The target was a bacteriocin immunity protein from Lactobacillaceae.

Target sequence: MSKETDQANVTALLKAISTAFQDPQVQGDADLSALLVKNSKRLSASGDYHKAAADLNQGLRYWGMAHLHGPKVLNDLYQATIDGTRGRAYQRQPTGFDN

Starting nanobody sequence: QVQLVESGGGLVQAGGSLRLSCAASGYGYSLYDAGWFRQAPGKEREGVAAMERGRGTTLYADSVKGRFTISRDKGKNTVYLQMDSLKPEDTATYYCAAWDPDSFLLENAHWGQGTQVTVSS

Here is the predicted structure of the unmutated complex.
Amino acid sequence: MSKETDQANVTALLKAISTAFQDPQVQGDADLSALLVKNSKRLSASGDYHKAAADLNQGLRYWGMAHLHGPKVLNDLYQATIDGTRGRAYQRQPTGFDN
Amino acid sequence: QVQLVESGGGLVQAGGSLRLSCAASGYGYSLYDAGWFRQAPGKEREGVAAMERGRGTTLYADSVKGRFTISRDKGKNTVYLQMDSLKPEDTATYYCAAWDPDSFLLENAHWGQGTQVTVSS
Repeated sequence: MSKETDQANVTALLKAISTAFQDPQVQGDADLSALLVKNSKRLSASGDYHKAAADLNQGLRYWGMAHLHGPKVLNDLYQATIDGTRGRAYQRQPTGFDN
Repeated sequence: QVQLVESGGGLVQAGGSLRLSCAASGYGYSLYDAGWFRQAPGKEREGVAAMERGRGTTLYADSVKGRFTISRDKGKNTVYLQMDSLKPEDTATYYCAAWDPDSFLLENAHWGQGTQVTVSS
């Protein structure tokens, strides 16, 4: 689609990675730290948003299966990986009737 | 509310198979990601397998990959864990869980009561 949209997605994901990496729990977890650094480097070097988002999404899902609790900043990072892996046509239903 | 009931646990010899079931009442698995977790004595609860709500994409812990299979019968709101080539290390209480597909963290997950799996050597 638009180059501006791709650049925005890269920028948003880099910001989400940076924000998550500032969390002390993330810094203290070798697997999370490695996952974030790897994909920050990938994005900075190539701008391949879709590959980085997919790798982050899978890595976070694996990490979350092993941990009942985690730093809440990872929810924001996870959302940033979903937006990019589903394209602009994908949208959550804004109404989501929660009873 | 969603209530989850596990069944199918038991005692089995190493190399054997078991099939766990997790039946949901209330909303059902069409609204949630679902998965299986286990807790061995003296250890923290760990993830075993998960299945995404819509497409049914699956994830497995490395220790069970190739031996365990998660599946779903959406007509009955039931999630299964087929466990083959069981090892004594698989001995644990197995729990099913359902959680919001927009969050990977399990803080608000719905949990079952657990079913015991014991694998003898």

Nothing here was measured: the structures and outcomes alike came from a model that predicts protein structure.

The first variant put lysine in place of the nanobody's Tyr27, in CDR1, and leucine in place of Phe104, in CDR3. Computed binding was essentially unchanged. Neither residue at position 27 made lasting contact with the target. Phe104 had rested against the target's Trp63, Gly64, Leu74 and Tyr78; leucine kept Leu74 and Tyr78, reached Leu60 and added a backbone hydrogen bond to Asn75. This largely hydrophobic patch apparently did not require an aromatic ring. The starting design remained the parent, the best design so far and the basis for the next variant.

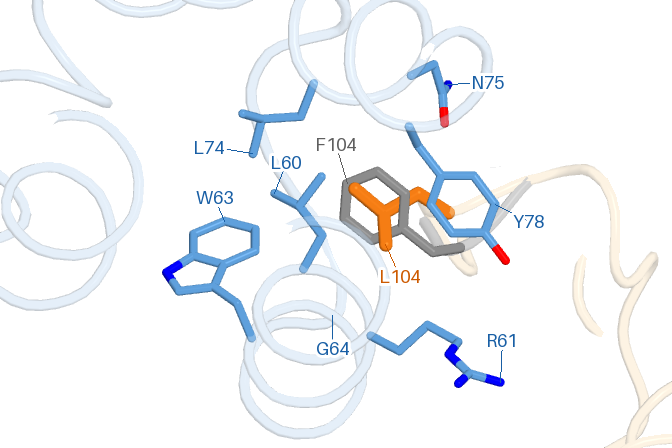
Leucine (orange, new) in place of binder Phe104 (gray, old), with target residues including Leu60, Trp63, Leu74 and Tyr78 in blue. Throughout, dashed lines are the polar contacts of just the one model drawn; some don't hold up in repeat predictions, and the text doesn't count them.

Threonine in place of Pro101, in CDR3, made a poorer predicted binder. The proline had only grazed the target's Tyr78, yet without it the model could not place the nanobody reliably. Such a faint contact does not explain the loss. Proline restricts the backbone, so it may have been holding the loop in a useful shape, and it was kept.

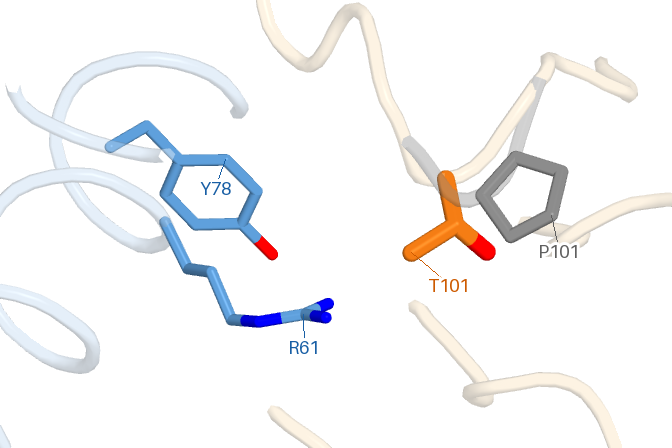
Threonine in place of binder Pro101, overlaid on the parent's pose near target Arg61 and Tyr78.

With threonine in place of Glu107, also in CDR3, computed binding went down. The glutamate had leaned on the target's His69 and formed a salt bridge with Lys72, whereas the variant had no dependable binding arrangement. A short, neutral threonine cannot supply that charge pairing, which may have been the problem. The parent stayed as it was.

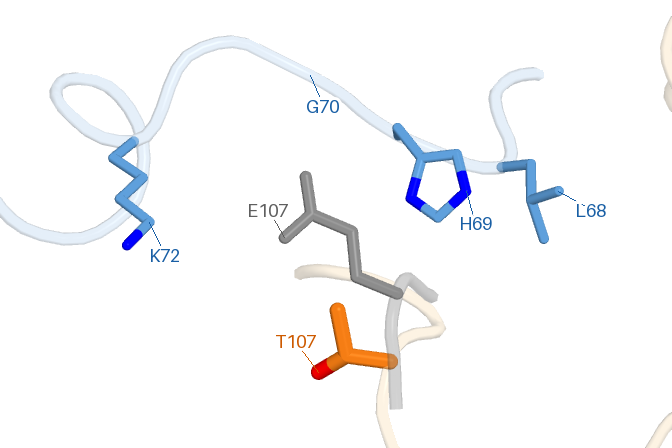
Threonine in place of binder Glu107, beside target Leu68, His69, Gly70 and Lys72.

The next variant carried valine in place of both Ala50, in CDR2, and Phe104. It was predicted to bind much more tightly. Val50 sat against the target's Met65, as alanine had, but offered more hydrophobic surface. Val104 exchanged the ring's contacts with target Trp63 and Gly64 for Leu60 and Arg61, kept Leu74 and Tyr78, and gained a backbone hydrogen bond to Asn75. Elsewhere, the binder's Phe37, Thr57 and Leu59 picked up contacts with the target's Leu68, Arg61 and Gln58, respectively.

A smaller residue at 104 may have let the whole binding face settle closer, but the two substitutions came together and the credit cannot be divided. Both were carried into the new parent.

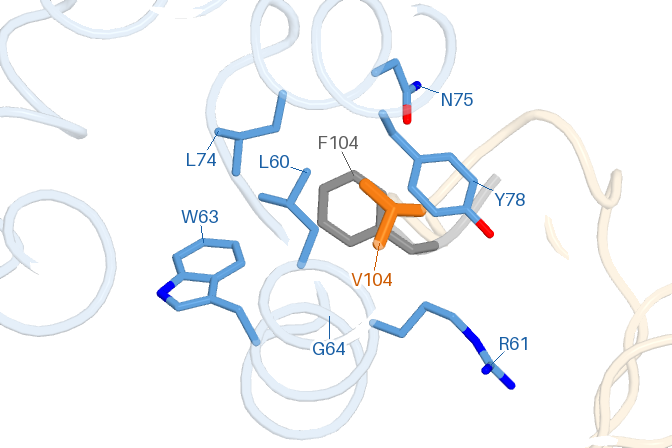
Valine in place of binder Phe104, among target Leu60, Arg61, Trp63, Leu74, Asn75 and Tyr78.

Arginine in place of Thr57, in CDR2, was combined with aspartate in place of Glu107, and the calculation favored the pair. Position 57 traded a backbone hydrogen bond to the target's Arg61 for a hydrogen bond to the target's Asn57. In this parent Glu107 had only brushed the target loop from Leu68 to Gly70; the shorter aspartate kept the negative charge and hydrogen-bonded to His69. Target Arg61 also changed partners, losing its packing with the binder's Glu52 and engaging Trp99, Ser103 and Val104. Either substitution could have been responsible, and the variant became the parent with both.

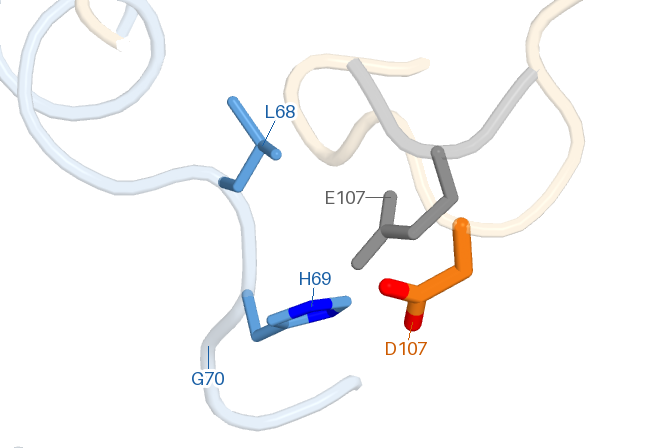
Aspartate in place of binder Glu107, next to target Leu68, His69 and Gly70.

Aspartate in place of Arg53, in CDR2, left computed binding about level. The arginine had no consistent partner, and the aspartate merely skimmed the target's tail from Gln93 to Thr95 and at Phe97. Even a charge reversal seemed to matter little at so loosely engaged a position, and it was not adopted.

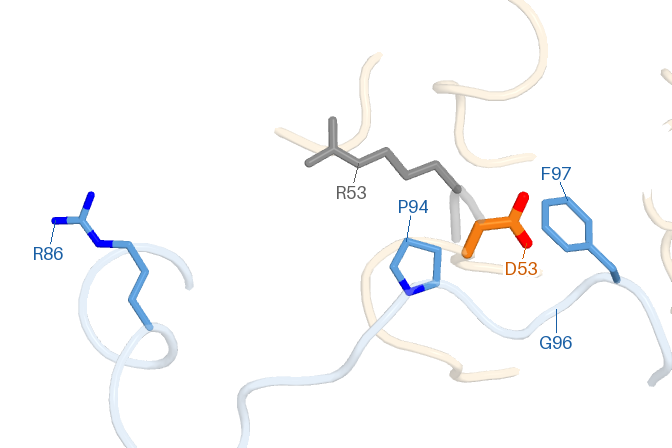
Aspartate in place of binder Arg53, with target Arg86, Pro94, Gly96 and Phe97.

The calculation was indifferent to serine in place of Arg57. Serine gave up the bond to the target's Asn57 and hydrogen-bonded to target Arg61 instead. That arginine returned to the binder's Glu52 and let go of Trp99, Ser103 and Val104, so one polar network seemed as good as the other. The parent kept Arg57, although its long, charged side chain looked dispensable.

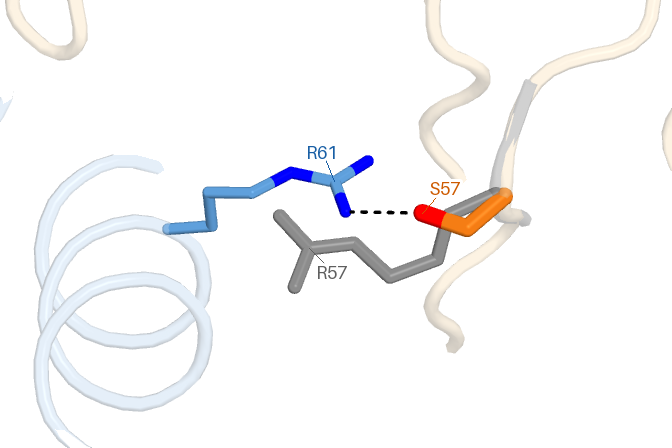
Serine in place of binder Arg57 near target Arg61, with the parent overlaid on the variant's pose.

Methionine in place of Arg57, together with arginine in place of Leu105 in CDR3, gave a far poorer predicted binder. Leu105 had lain against the target's Gly70 and Asn75, with a backbone hydrogen bond to the latter, and the variant could not be positioned with any certainty. Since position 57 had tolerated serine, suspicion fell on putting a long, charged residue where leucine had packed. Methionine was never tried alone, however, and both substitutions were dropped.

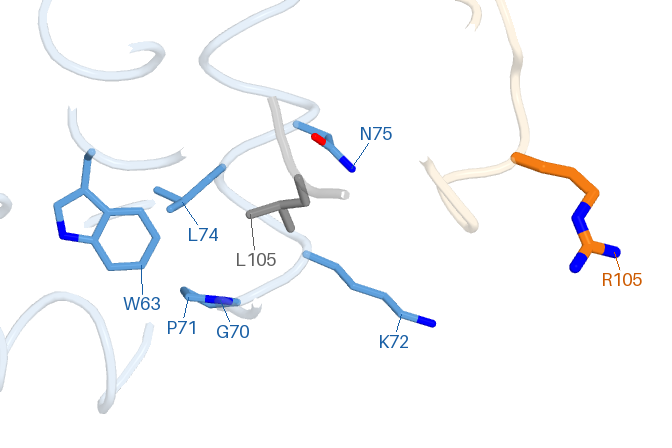
Arginine in place of binder Leu105, overlaid on the parent's pose among target Gly70, Lys72, Leu74 and Asn75.

When aspartate went in place of Leu59, in CDR2, computed binding fell sharply. Leucine had covered the target's Gln58, Arg61 and Tyr62. Aspartate still touched Tyr62 and even formed a salt bridge with Arg61, but that target arginine now lay close to the like charge of the binder's Arg57 and lost its contacts with binder Trp99 and Ser103. The binder's Phe37 also came away from target Leu68. The new ion pair apparently could not pay for the lost packing and the disturbance around it, so leucine stayed.

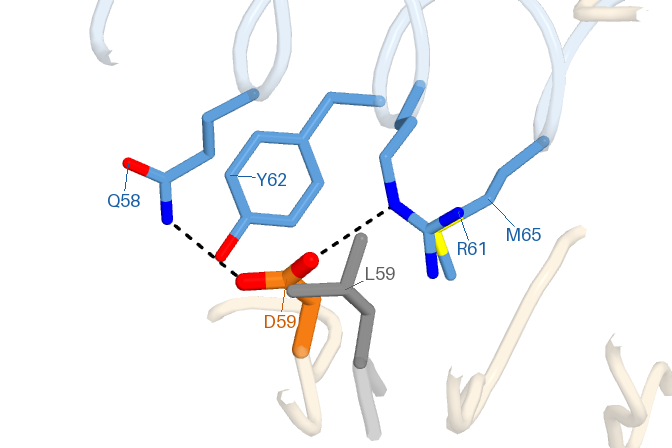
Aspartate in place of binder Leu59, facing target Gln58, Arg61, Tyr62 and Met65.

A variant with isoleucine in place of Val104 was predicted to bind much more weakly. Isoleucine still met the target's Leu60, Arg61, Leu74 and Tyr78 and kept the backbone hydrogen bond to Asn75, but it lost valine's packing against Asn75 and backbone bond to Arg61. These modest changes do not fully explain so large an effect. The parent's arrangement may have depended on a fit too snug for even one more carbon, and valine was retained.

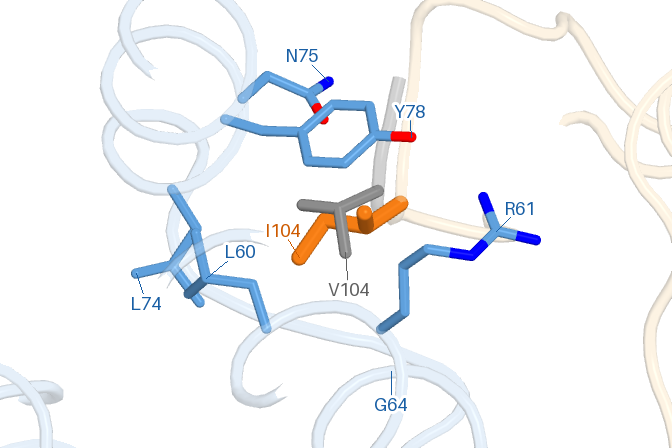
Isoleucine in place of binder Val104, among target Leu60, Arg61, Leu74, Asn75 and Tyr78.

Arginine in place of Asp102, in CDR3, sent computed binding up. The aspartate had touched the target's Gln79 and paired with Arg86. Arginine kept the Gln79 contact, added a backbone hydrogen bond to it and formed its salt bridge with the target's Asp83 instead. This part of the target offered both charges, and the binder may have gained either from the new pairing or from removing an acid near Asp83. This variant became the parent.

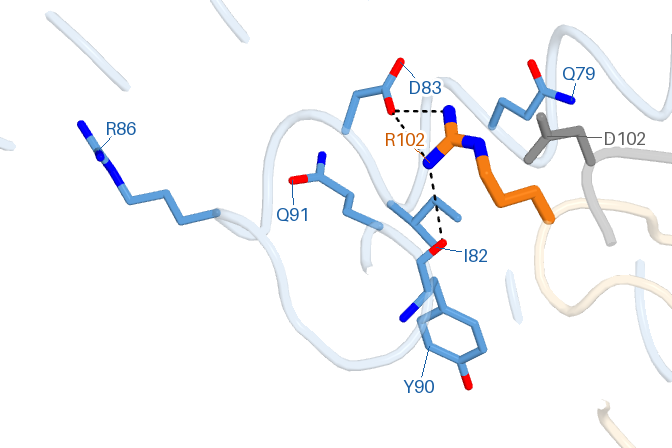
Arginine in place of binder Asp102, with target Gln79, Asp83, Arg86 and Tyr90.

Threonine in place of the new Arg102 was predicted to bind about equally well. It rested on the target's Gln79 and Ile82 and made no salt bridge. Because a neutral residue matched arginine, the earlier gain probably owed more to losing aspartate than to pairing with target Asp83. Arg102 remained in the parent.

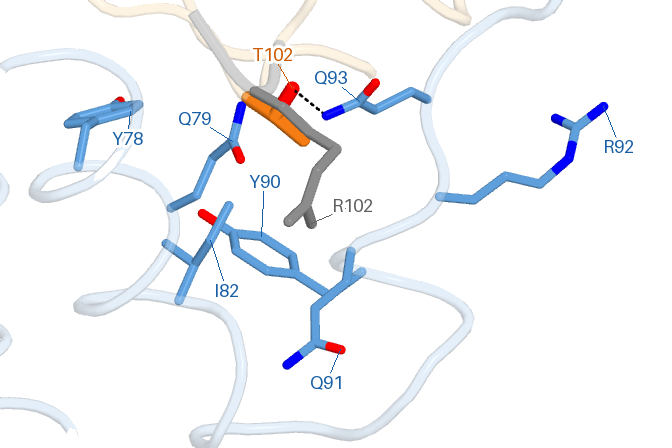
Threonine in place of binder Arg102, near target Tyr78, Gln79, Ile82 and Tyr90.

Serine in place of Arg57 came up again, now with threonine in place of Ser103 in CDR3, and computed binding hardly moved. Ser57 once more hydrogen-bonded to the target's Arg61, while position 103 swapped its backbone bond to that residue for packing against target Asn75. The binder's Glu52 gained salt bridges to target Arg61 and Arg86, but binder Trp99 and Val104 lost contacts. Gains and losses appeared to cancel, and neither substitution was kept.

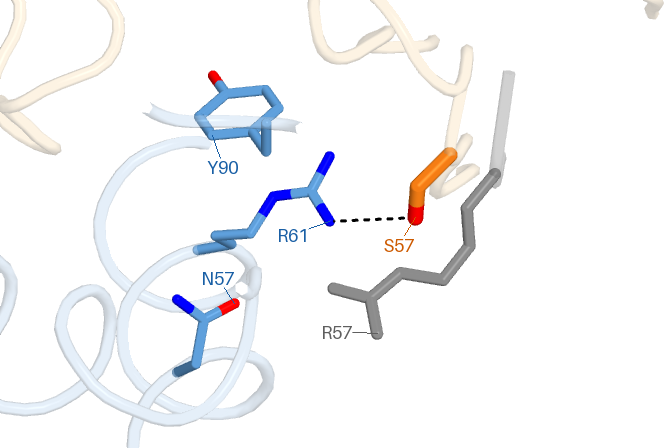
Serine in place of binder Arg57, with target Asn57, Arg61 and Tyr90.

Tyrosine in place of Leu59 produced a better predicted binder. The ring lay against the target's Arg61 and Tyr62, giving up leucine's contact with Gln58. An aromatic face suits both a flat guanidinium group and another ring, which may explain the gain. Target Arg61 also acquired a salt bridge with the binder's Asp33 and packing with Val50, while parting from Trp99 and Val104, and binder Val2 reached target Phe97. Tyr59 was carried forward.

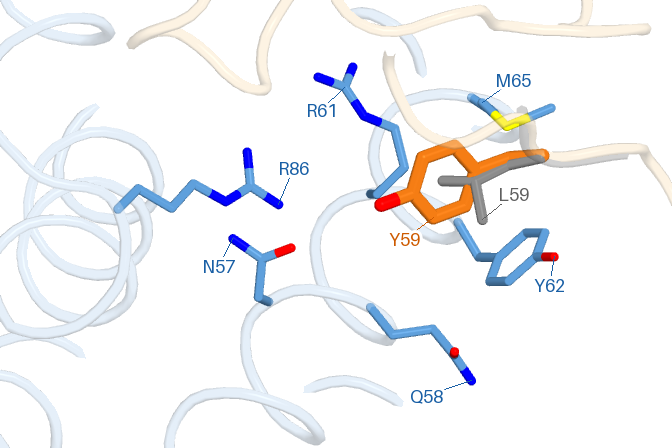
Tyrosine in place of binder Leu59, beside target Gln58, Arg61, Tyr62 and Met65.

Phenylalanine in place of Tyr27, paired with arginine in place of Leu106 in CDR3, was disfavored by the calculation. In this parent Tyr27 touched the target's Gly96, a contact phenylalanine did not hold. Arg106 preserved the main-chain hydrogen bond with target Leu68 but lost leucine's packing against it. Further away, the binder's Asp33 lost its salt bridge, and Val50 came off target Arg61 and Met65. Each substitution removed a contact, so neither could be singled out, and the parent stood.

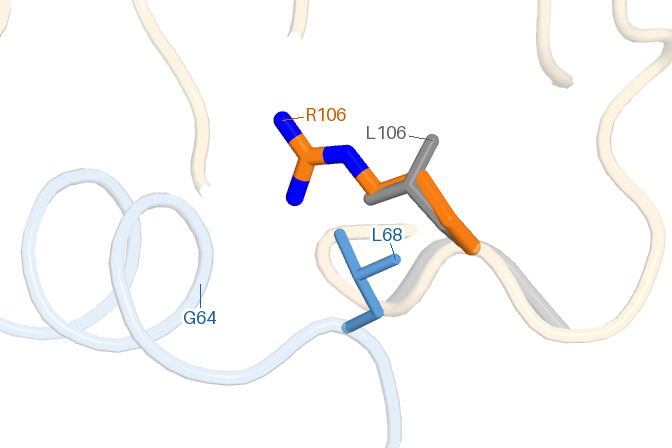
Arginine in place of binder Leu106 near target Gly64 and Leu68, with the parent overlaid on the variant's pose.

With proline in place of Glu52, in CDR2, and threonine in place of Asp100, in CDR3, computed binding dropped steeply. Glu52 had packed and formed a salt bridge with the target's Arg86, whereas proline only just reached Arg61. Asp100 had lightly touched target Gln93 and Pro94, and threonine found no stable partner. The nanobody shifted as a whole, losing contacts from Val2 to target Phe97 and from Arg53 to target Tyr90. The broken salt bridge and proline's rigid backbone were plausible causes, though a role for position 100 could not be excluded. Both substitutions were discarded.

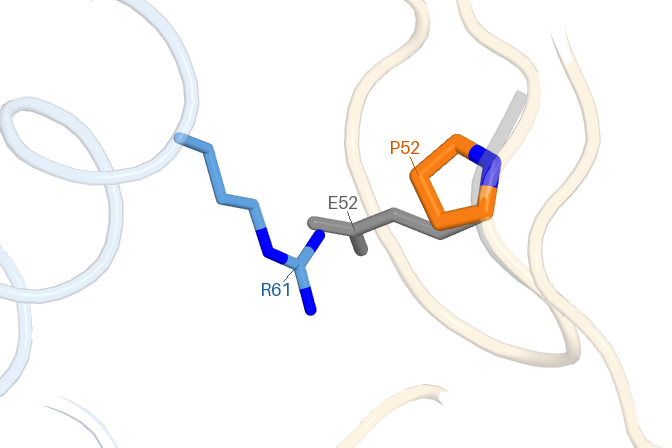
Proline in place of binder Glu52 near target Arg61, with the parent overlaid on the variant's pose.

The best design overall therefore carried Val50, Arg57, Tyr59, Arg102, Val104 and Asp107. It was predicted to bind far more tightly than the starting nanobody, and its interface was modelled with confidence.

Final sequence: QVQLVESGGGLVQAGGSLRLSCAASGYGYSLYDAGWFRQAPGKEREGVAVMERGRGRTYYADSVKGRFTISRDKGKNTVYLQMDSLKPEDTATYYCAAWDPRSVLLDNAHWGQGTQVTVSS

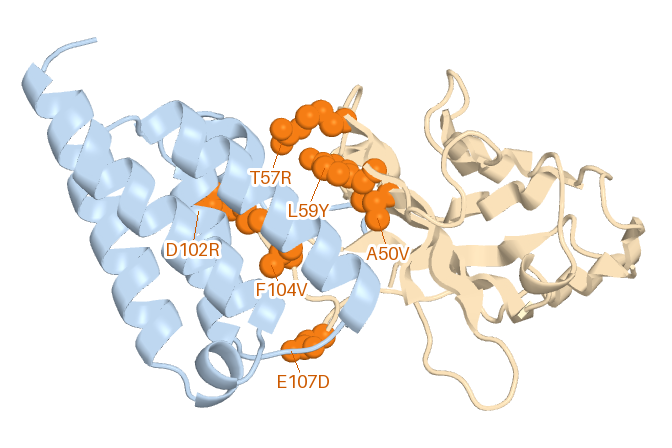
The final complex, with the target in pale blue, the binder in pale orange and side chains that differ from the start as orange spheres.

Against this target, the predictions favored a hydrophobic CDR3 stretch of closely matched size: a compact valine at 104 against the target's Leu60, Leu74 and Tyr78, followed by leucines at 105 and 106 along the target loop from Leu68 to Gly70. The binder's framework residues Phe37, Arg45 and Trp111 gathered around that same Leu68. In CDR2, they favored tyrosine at 59 against target Arg61 and Tyr62, with valine at 50, tested only alongside Val104, against Met65.

Around this core, the favored design placed acids at binder positions 33, 52 and 107, opposite the target's Arg61, Arg86 and Lys72, respectively. Position 102 did better without an acid, accepting arginine or threonine, and position 57 took arginine or serine equally well.

The predictions argued against isoleucine at 104, aspartate at 59, and threonine in place of either Pro101 or the acid at 107. Less certainly, because each came with a second substitution, they also disfavored arginine at 105 or 106 and proline at 52. A new salt bridge was not enough to raise computed binding when it came at the cost of close packing.